A cysteine, flanked by an arginine and a valine, sits in a β-strand of our target, a DUF192 domain-containing protein from Castellaniella.

Target sequence: MRLYCARSFAARLLGLRLWPDWGARPRGLLLPGCRAVHTLGLAQPVDLVFLDAAGRVVRVLPRVDPGRCVLCRRARAVVELPAGYCARRDWRAQVEAAWLGRKIVV

The starting design is a 63-residue minibinder: MPSFDEMAALFPSREEAVRYYTQLAKEYGVELDAESLDDAAIILRENFPAIMAMVEKKRREQQ

Predicted complex (target, then binder):
Amino acid sequence: MRLYCARSFAARLLGLRLWPDWGARPRGLLLPGCRAVHTLGLAQPVDLVFLDAAGRVVRVLPRVDPGRCVLCRRARAVVELPAGYCARRDWRAQVEAAWLGRKIVV
Amino acid sequence: MPSFDEMAALFPSREEAVRYYTQLAKEYGVELDAESLDDAAIILRENFPAIMAMVEKKRREQQ
Repeated sequence: MRLYCARSFAARLLGLRLWPDWGARPRGLLLPGCRAVHTLGLAQPVDLVFLDAAGRVVRVLPRVDPGRCVLCRRARAVVELPAGYCARRDWRAQVEAAWLGRKIVV
Repeated sequence: MPSFDEMAALFPSREEAVRYYTQLAKEYGVELDAESLDDAAIILRENFPAIMAMVEKKRREQQ
């Protein structure tokens, strides 16, 4: 699992569009500094994971349809993952580990 | 595009602006997953350009 950090709305959209096939190496988009997230303009559902300031998972919303806006007040970052990723046995450990190695997408 | 706060200043109160935009979004298939007006306000403040762009897109599609 690899997380790409987006600091702008445009980088968020490019990140999702640049990795439409998340095949053997799943990728996630990290939205830093966010408590609220939207799925507007997406073509398919995503899993949403909310992280605190230390990168620990505080909320999970699996399979969120397009056209939603959601809030987690305790969150300080959001991760968008391919729908169904959070059904994997080790997903939490992999997301939290990937947070440490995150890359910035401008 | 004006921020949510800038648009809300045109209403008699912030609460009325939140109710208006929450209902407007819902009418065009944009769901604000909020348990309170305060939560809806946070969602609107943080996502206003994207919400309004989608509302306008769906409005044009309905003609």

Every structure and outcome here comes from computation, and none from an experiment. Each design adds a mutation to the baseline, meaning the best design so far, and is compared with it.

## Design 1: Glu31Ile

Glu31Ile is predicted to make the binder tighter than the starting design. The start cannot be placed on the target with confidence, so Glu31 has no contacts to compare. Ile31, in a binder loop, rests against target Arg68 and forms backbone-to-backbone hydrogen bonds with target Gly67 and Cys69. Isoleucine is β-branched and favors an extended backbone, which may help the loop pair with the target strand. This design becomes the baseline.

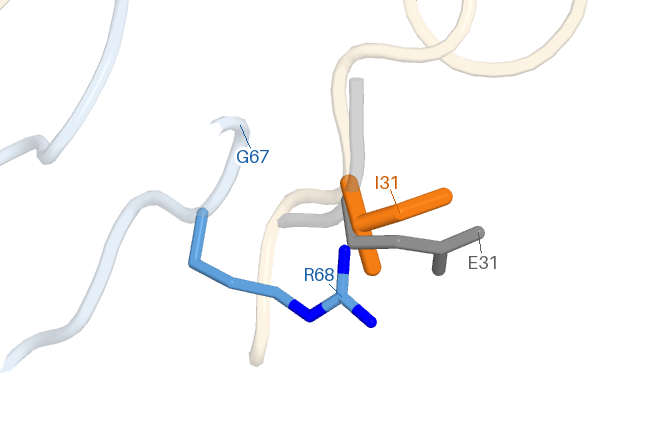
Glu31Ile near target Gly67 and Arg68, with the old side chain in gray, the new one in orange and target residues in blue. In every panel, a dashed line is a polar contact in that particular model; the description keeps to bonds found in a majority of the models.

## Design 2: Met54Glu

The modelled interaction between the target and the Met54Glu variant is essentially unaffected. Met54, in binder helix 3, lies against target Leu40, and glutamate does the same. Its methylene groups may supply enough nonpolar surface to stand in for methionine. The baseline keeps Met54.

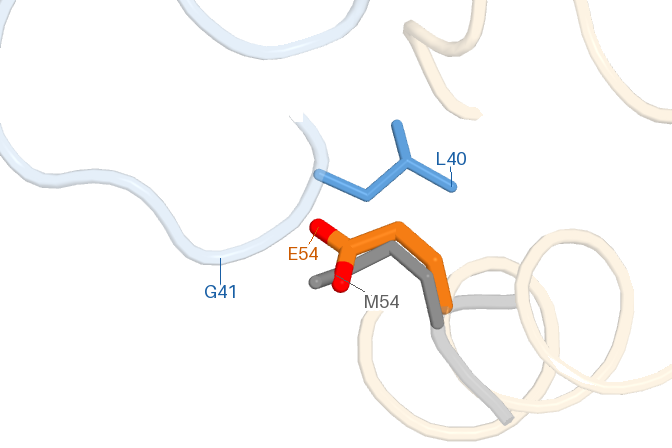
Met54Glu with target Leu40 and Gly41.

## Design 3: Asp33Gly

Asp33Gly makes the design bind far worse in the prediction. In the baseline, loop residue Asp33 touches target Val70 and hydrogen-bonds through its backbone to that of target Cys69. With glycine, no reliable binding arrangement emerges. Glycine could form the same hydrogen bond, so the likelier problems are lost side-chain packing and a more flexible loop. Asp33 stays.

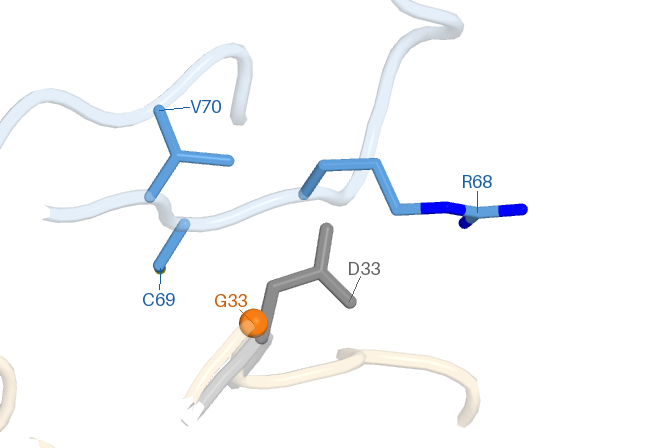
Asp33Gly beside target Arg68, Cys69 and Val70.

## Design 4: Glu46Asp

With Glu46Asp, the binder is expected to engage the target far less readily. Glu46 reaches from helix 3 to form a salt bridge with target Arg35 and pack against target Ala36, whereas the variant has no dependable placement. Aspartate keeps the charge but is one methylene shorter, which suggests that reach matters here. The mutation is dropped.

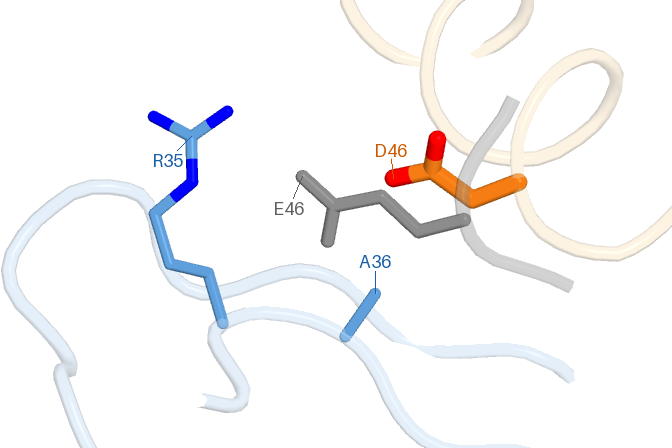
Glu46Asp with target Arg35 and Ala36.

## Design 5: Leu32Glu

Predicted affinity for Leu32Glu is severely compromised. Leu32, in the binder loop, sits against target Cys69, and once it is replaced the complex becomes uncertain. A cysteine side chain is fairly hydrophobic, so leucine suits it, while a carboxylate would probably give up water there with no charged partner in return. The baseline retains Leu32.

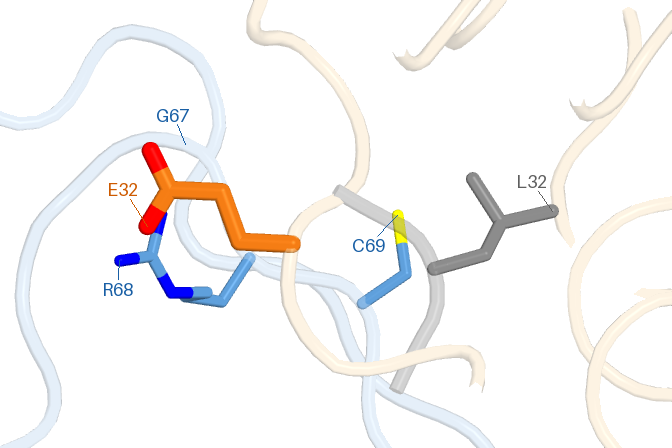
Leu32Glu, overlaid on the baseline pose, with target Gly67, Arg68 and Cys69.

## Design 6: Asn47Pro

The Asn47Pro variant is modelled as a much weaker binder. Asn47 contacts target His38 from helix 3, but the proline version finds no convincing position on the target. Proline lacks the amide hydrogen needed for helical hydrogen bonding, so it may distort a helix that carries much of the interface. It is not carried forward.

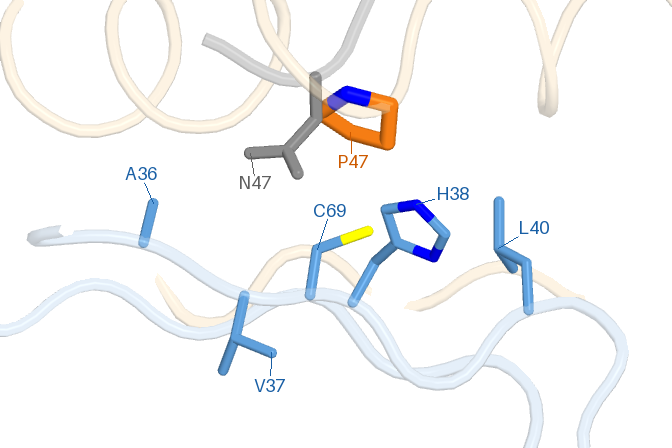
Asn47Pro among target Ala36, Val37, His38, Leu40 and Cys69.

## Design 7: Ile42Trp

Ile42Trp is predicted to leave the binder far looser than the baseline. Ile42, on helix 3, fits against target Arg35 and Leu71; with tryptophan, the docking is too uncertain to assign contacts. Both side chains are hydrophobic, so the trouble is plausibly size and shape, with the broad indole ring crowding the helix away. Isoleucine remains.

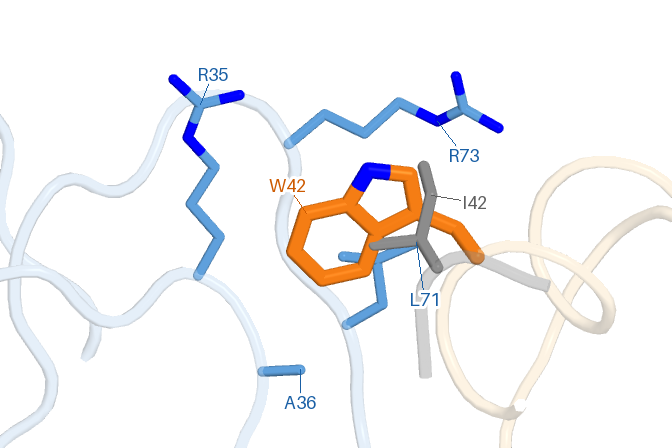
Ile42Trp with target Arg35, Ala36, Leu71 and Arg73.

## Design 8: Asp39Glu

The computed interaction between the target and the Asp39Glu variant suffers greatly. Asp39, in helix 3, forms a salt bridge with target Arg73 and leans on target Leu71. The variant keeps the negative charge yet loses a well-defined binding mode. The extra methylene may push the carboxylate out of position, a reminder that the acidic residues are not always interchangeable. The baseline is unchanged.

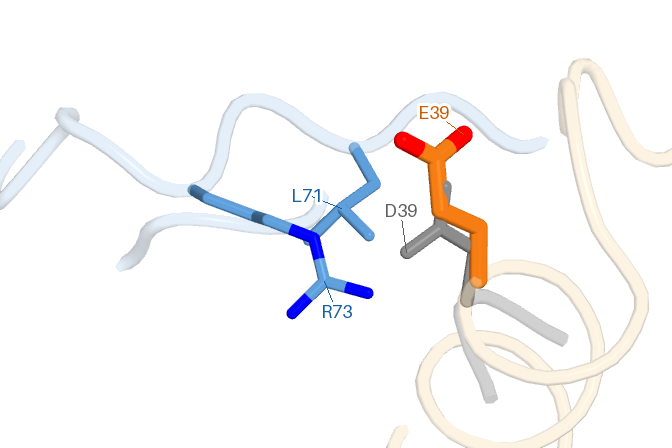
Asp39Glu beside target Leu71 and Arg73.

## Design 9: Ile43Phe

Ile43Phe makes the design bind the target much worse, as modelled. From helix 3, Ile43 nestles against target Cys69 and Leu71, whose side chains share one face of the strand. Phenylalanine yields no trustworthy complex. Its rigid ring probably cannot fit the space that the smaller, branched side chain fills, and Ile43 is kept.

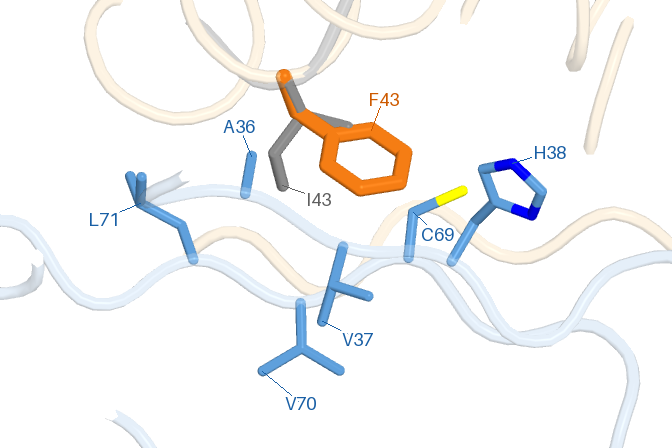
Ile43Phe, superimposed on the baseline pose, with target Ala36 to His38 and Cys69 to Leu71.

## Design 10: Asp39Tyr

Carrying Asp39Tyr, the binder is expected to bind far less readily. The contacts of Asp39 with target Leu71 and Arg73 give way to an unresolved interface. An aromatic ring can in principle stack on arginine, but here that apparently does not make up for the lost charge and added bulk. The mutation is set aside.

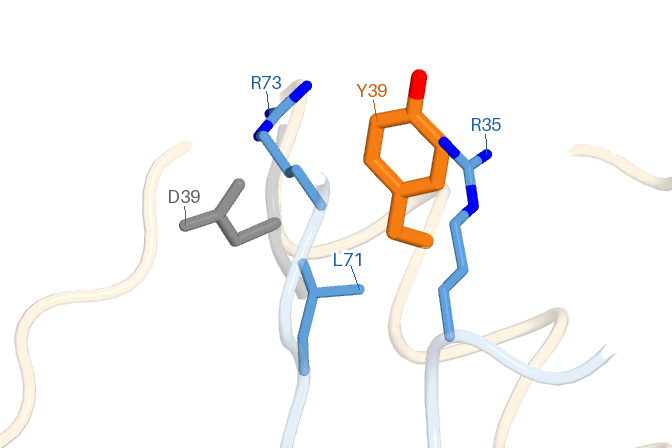
Asp39Tyr, overlaid on the baseline pose, with target Arg35, Leu71 and Arg73.

## Design 11: Asp38Ala

Computed affinity for Asp38Ala falls sharply. Asp38, in helix 3, only grazes target Arg73, yet the alanine variant cannot be positioned reliably. So faint a contact does not explain the result. Longer-range attraction to the arginine, or stabilization of the start of the helix, might contribute. Asp38 stays in the baseline.

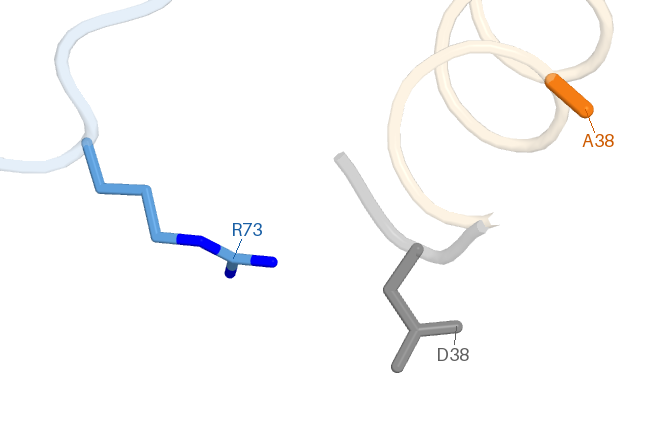
Asp38Ala, placed on the baseline pose, with target Arg73.

## Design 12: Asp39Asn

The Asp39Asn variant behaves in the prediction as a badly compromised binder. Where Asp39 meets target Leu71 and Arg73, asparagine leaves the whole arrangement in doubt. This comparison is informative because the amide nearly preserves aspartate's size while removing its charge, pointing to the salt bridge as an important part of this residue's role. Aspartate is retained.

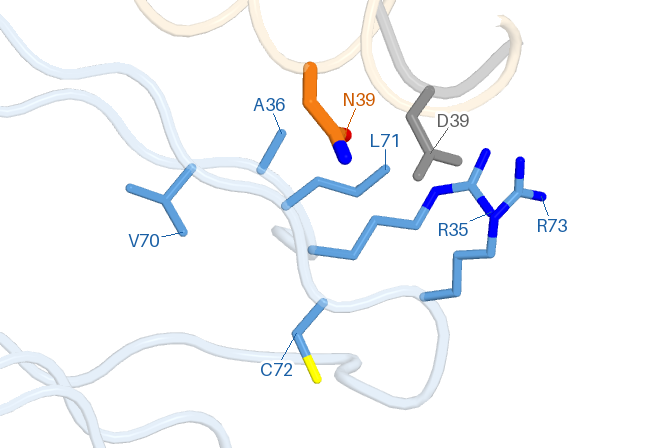
Asp39Asn, superimposed on the baseline pose, with target Arg35, Ala36 and Val70 to Arg73.

## Design 13: Asn47Leu

Asn47Leu is predicted to make the binder far tighter than the baseline. Asn47 touches only His38 on the target. Leu47 keeps that contact and also reaches target Ala36, Val37 and Cys69, spanning both strand segments of the site. Leucine is close to asparagine in size, but it is nonpolar and comfortable in a helix, so it probably covers this largely hydrophobic patch better while supporting helix 3. The loss with proline thus seems to reflect that residue's unusual backbone. Leu47 joins Ile31 in the new baseline.

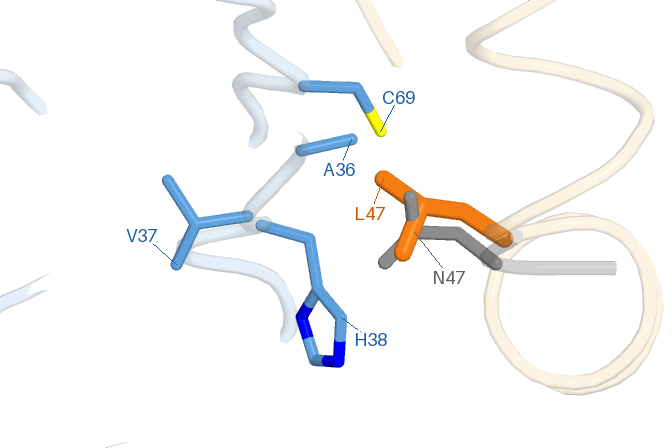
Asn47Leu among target Ala36, Val37, His38 and Cys69.

## Design 14: Asp33Glu

The predicted interaction between the target and the Asp33Glu variant is about the same as for the baseline. Glu33 preserves the loop's backbone hydrogen bond to target Cys69 and its contact with target Val70, and adds packing and a salt bridge with target Arg68. Surface salt bridges often gain little, because water and side-chain freedom are lost in forming them, and that may apply here. The baseline keeps Asp33.

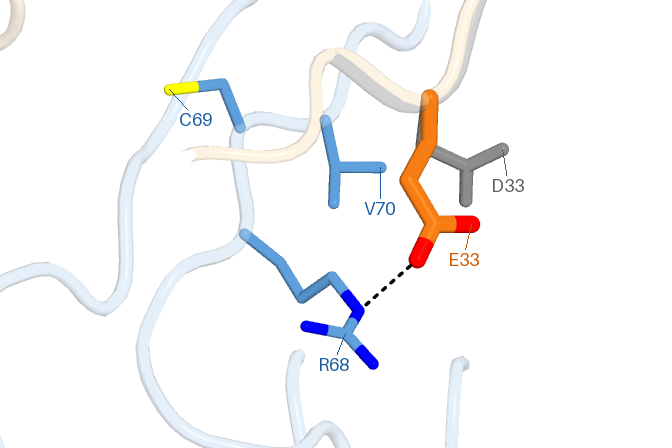
Asp33Glu beside target Arg68, Cys69 and Val70.

## Design 15: Ile51Phe

Ile51Phe makes the design bind worse in the computed comparison. Ile51, on helix 3, presses against target Cys69, whereas Phe51 loses that contact and merely brushes target Leu40. Elsewhere, binder Glu46 gains hydrogen bonds to the backbone of target Arg35 and Ala36. These apparently fail to repay the packing lost over the cysteine, and Ile51 stays.

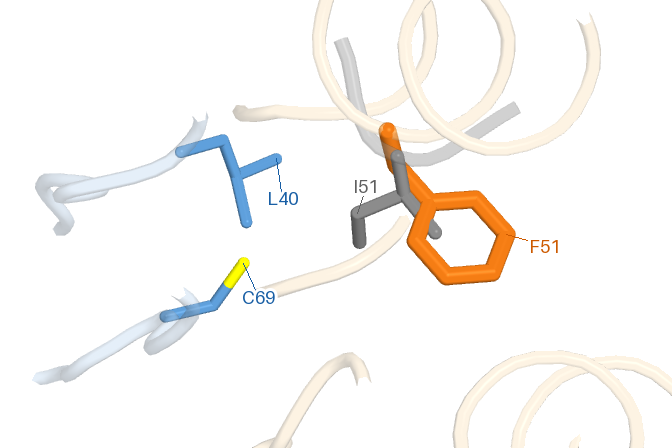
Ile51Phe with target Leu40 and Cys69.

## Design 16: Asp39Lys

With Asp39Lys, the binder is predicted to bind much less readily. Asp39 pairs with target Arg73 and touches target Leu71, but the lysine variant has no credible docked structure. Reversing the charge presumably turns attraction to the arginine into repulsion. Taken with glutamate, tyrosine and asparagine, this suggests that the position needs both a negative charge and a short side chain. The mutation is discarded.

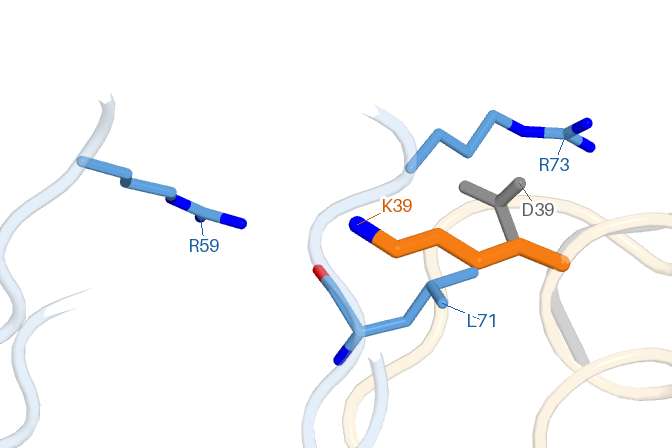
Asp39Lys, overlaid on the baseline pose, with target Arg59, Leu71 and Arg73.

## The best design

The best design carries Glu31Ile and Asn47Leu. It is predicted to bind far better than the start, and its interface is modelled with confidence.

Final sequence: MPSFDEMAALFPSREEAVRYYTQLAKEYGVILDAESLDDAAIILRELFPAIMAMVEKKRREQQ

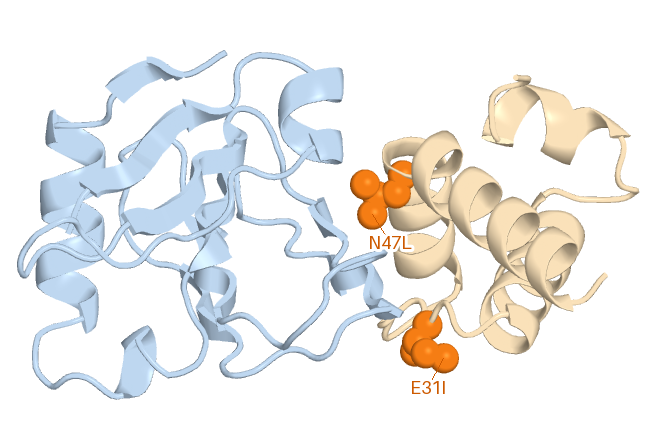
The whole final complex, with the target in pale blue, the binder in pale orange and the side chains of Ile31 and Leu47 as orange spheres.

## What this target wants

The predictions favor a binder that pairs a loop with the target strand at Gly67 and Cys69, through the backbone of binder positions 31 and 33. Isoleucine is preferred to glutamate at 31, and either aspartate or glutamate serves at 33.

They also favor aliphatic side chains around target Cys69, supplied by binder Leu32, Ile43, Leu47 and Ile51, with binder Ile42 against target Leu71. Binder Ala50 meets target His38, and binder Val30 and Met54 meet target Leu40, although position 54 accepts glutamate too.

Beside this nonpolar center, the favored acids match the target's arginines in length as well as charge: binder Asp39 for target Arg73, and binder Glu46 for target Arg35. Binder Asp38 is also worth keeping, for reasons its contacts leave unclear.

In the binder, the predictions argue against aromatic bulk at 42, 43 and 51, glutamate at 32, glycine at 33, proline at 47, a shorter acid at 46, and every replacement tried at 39.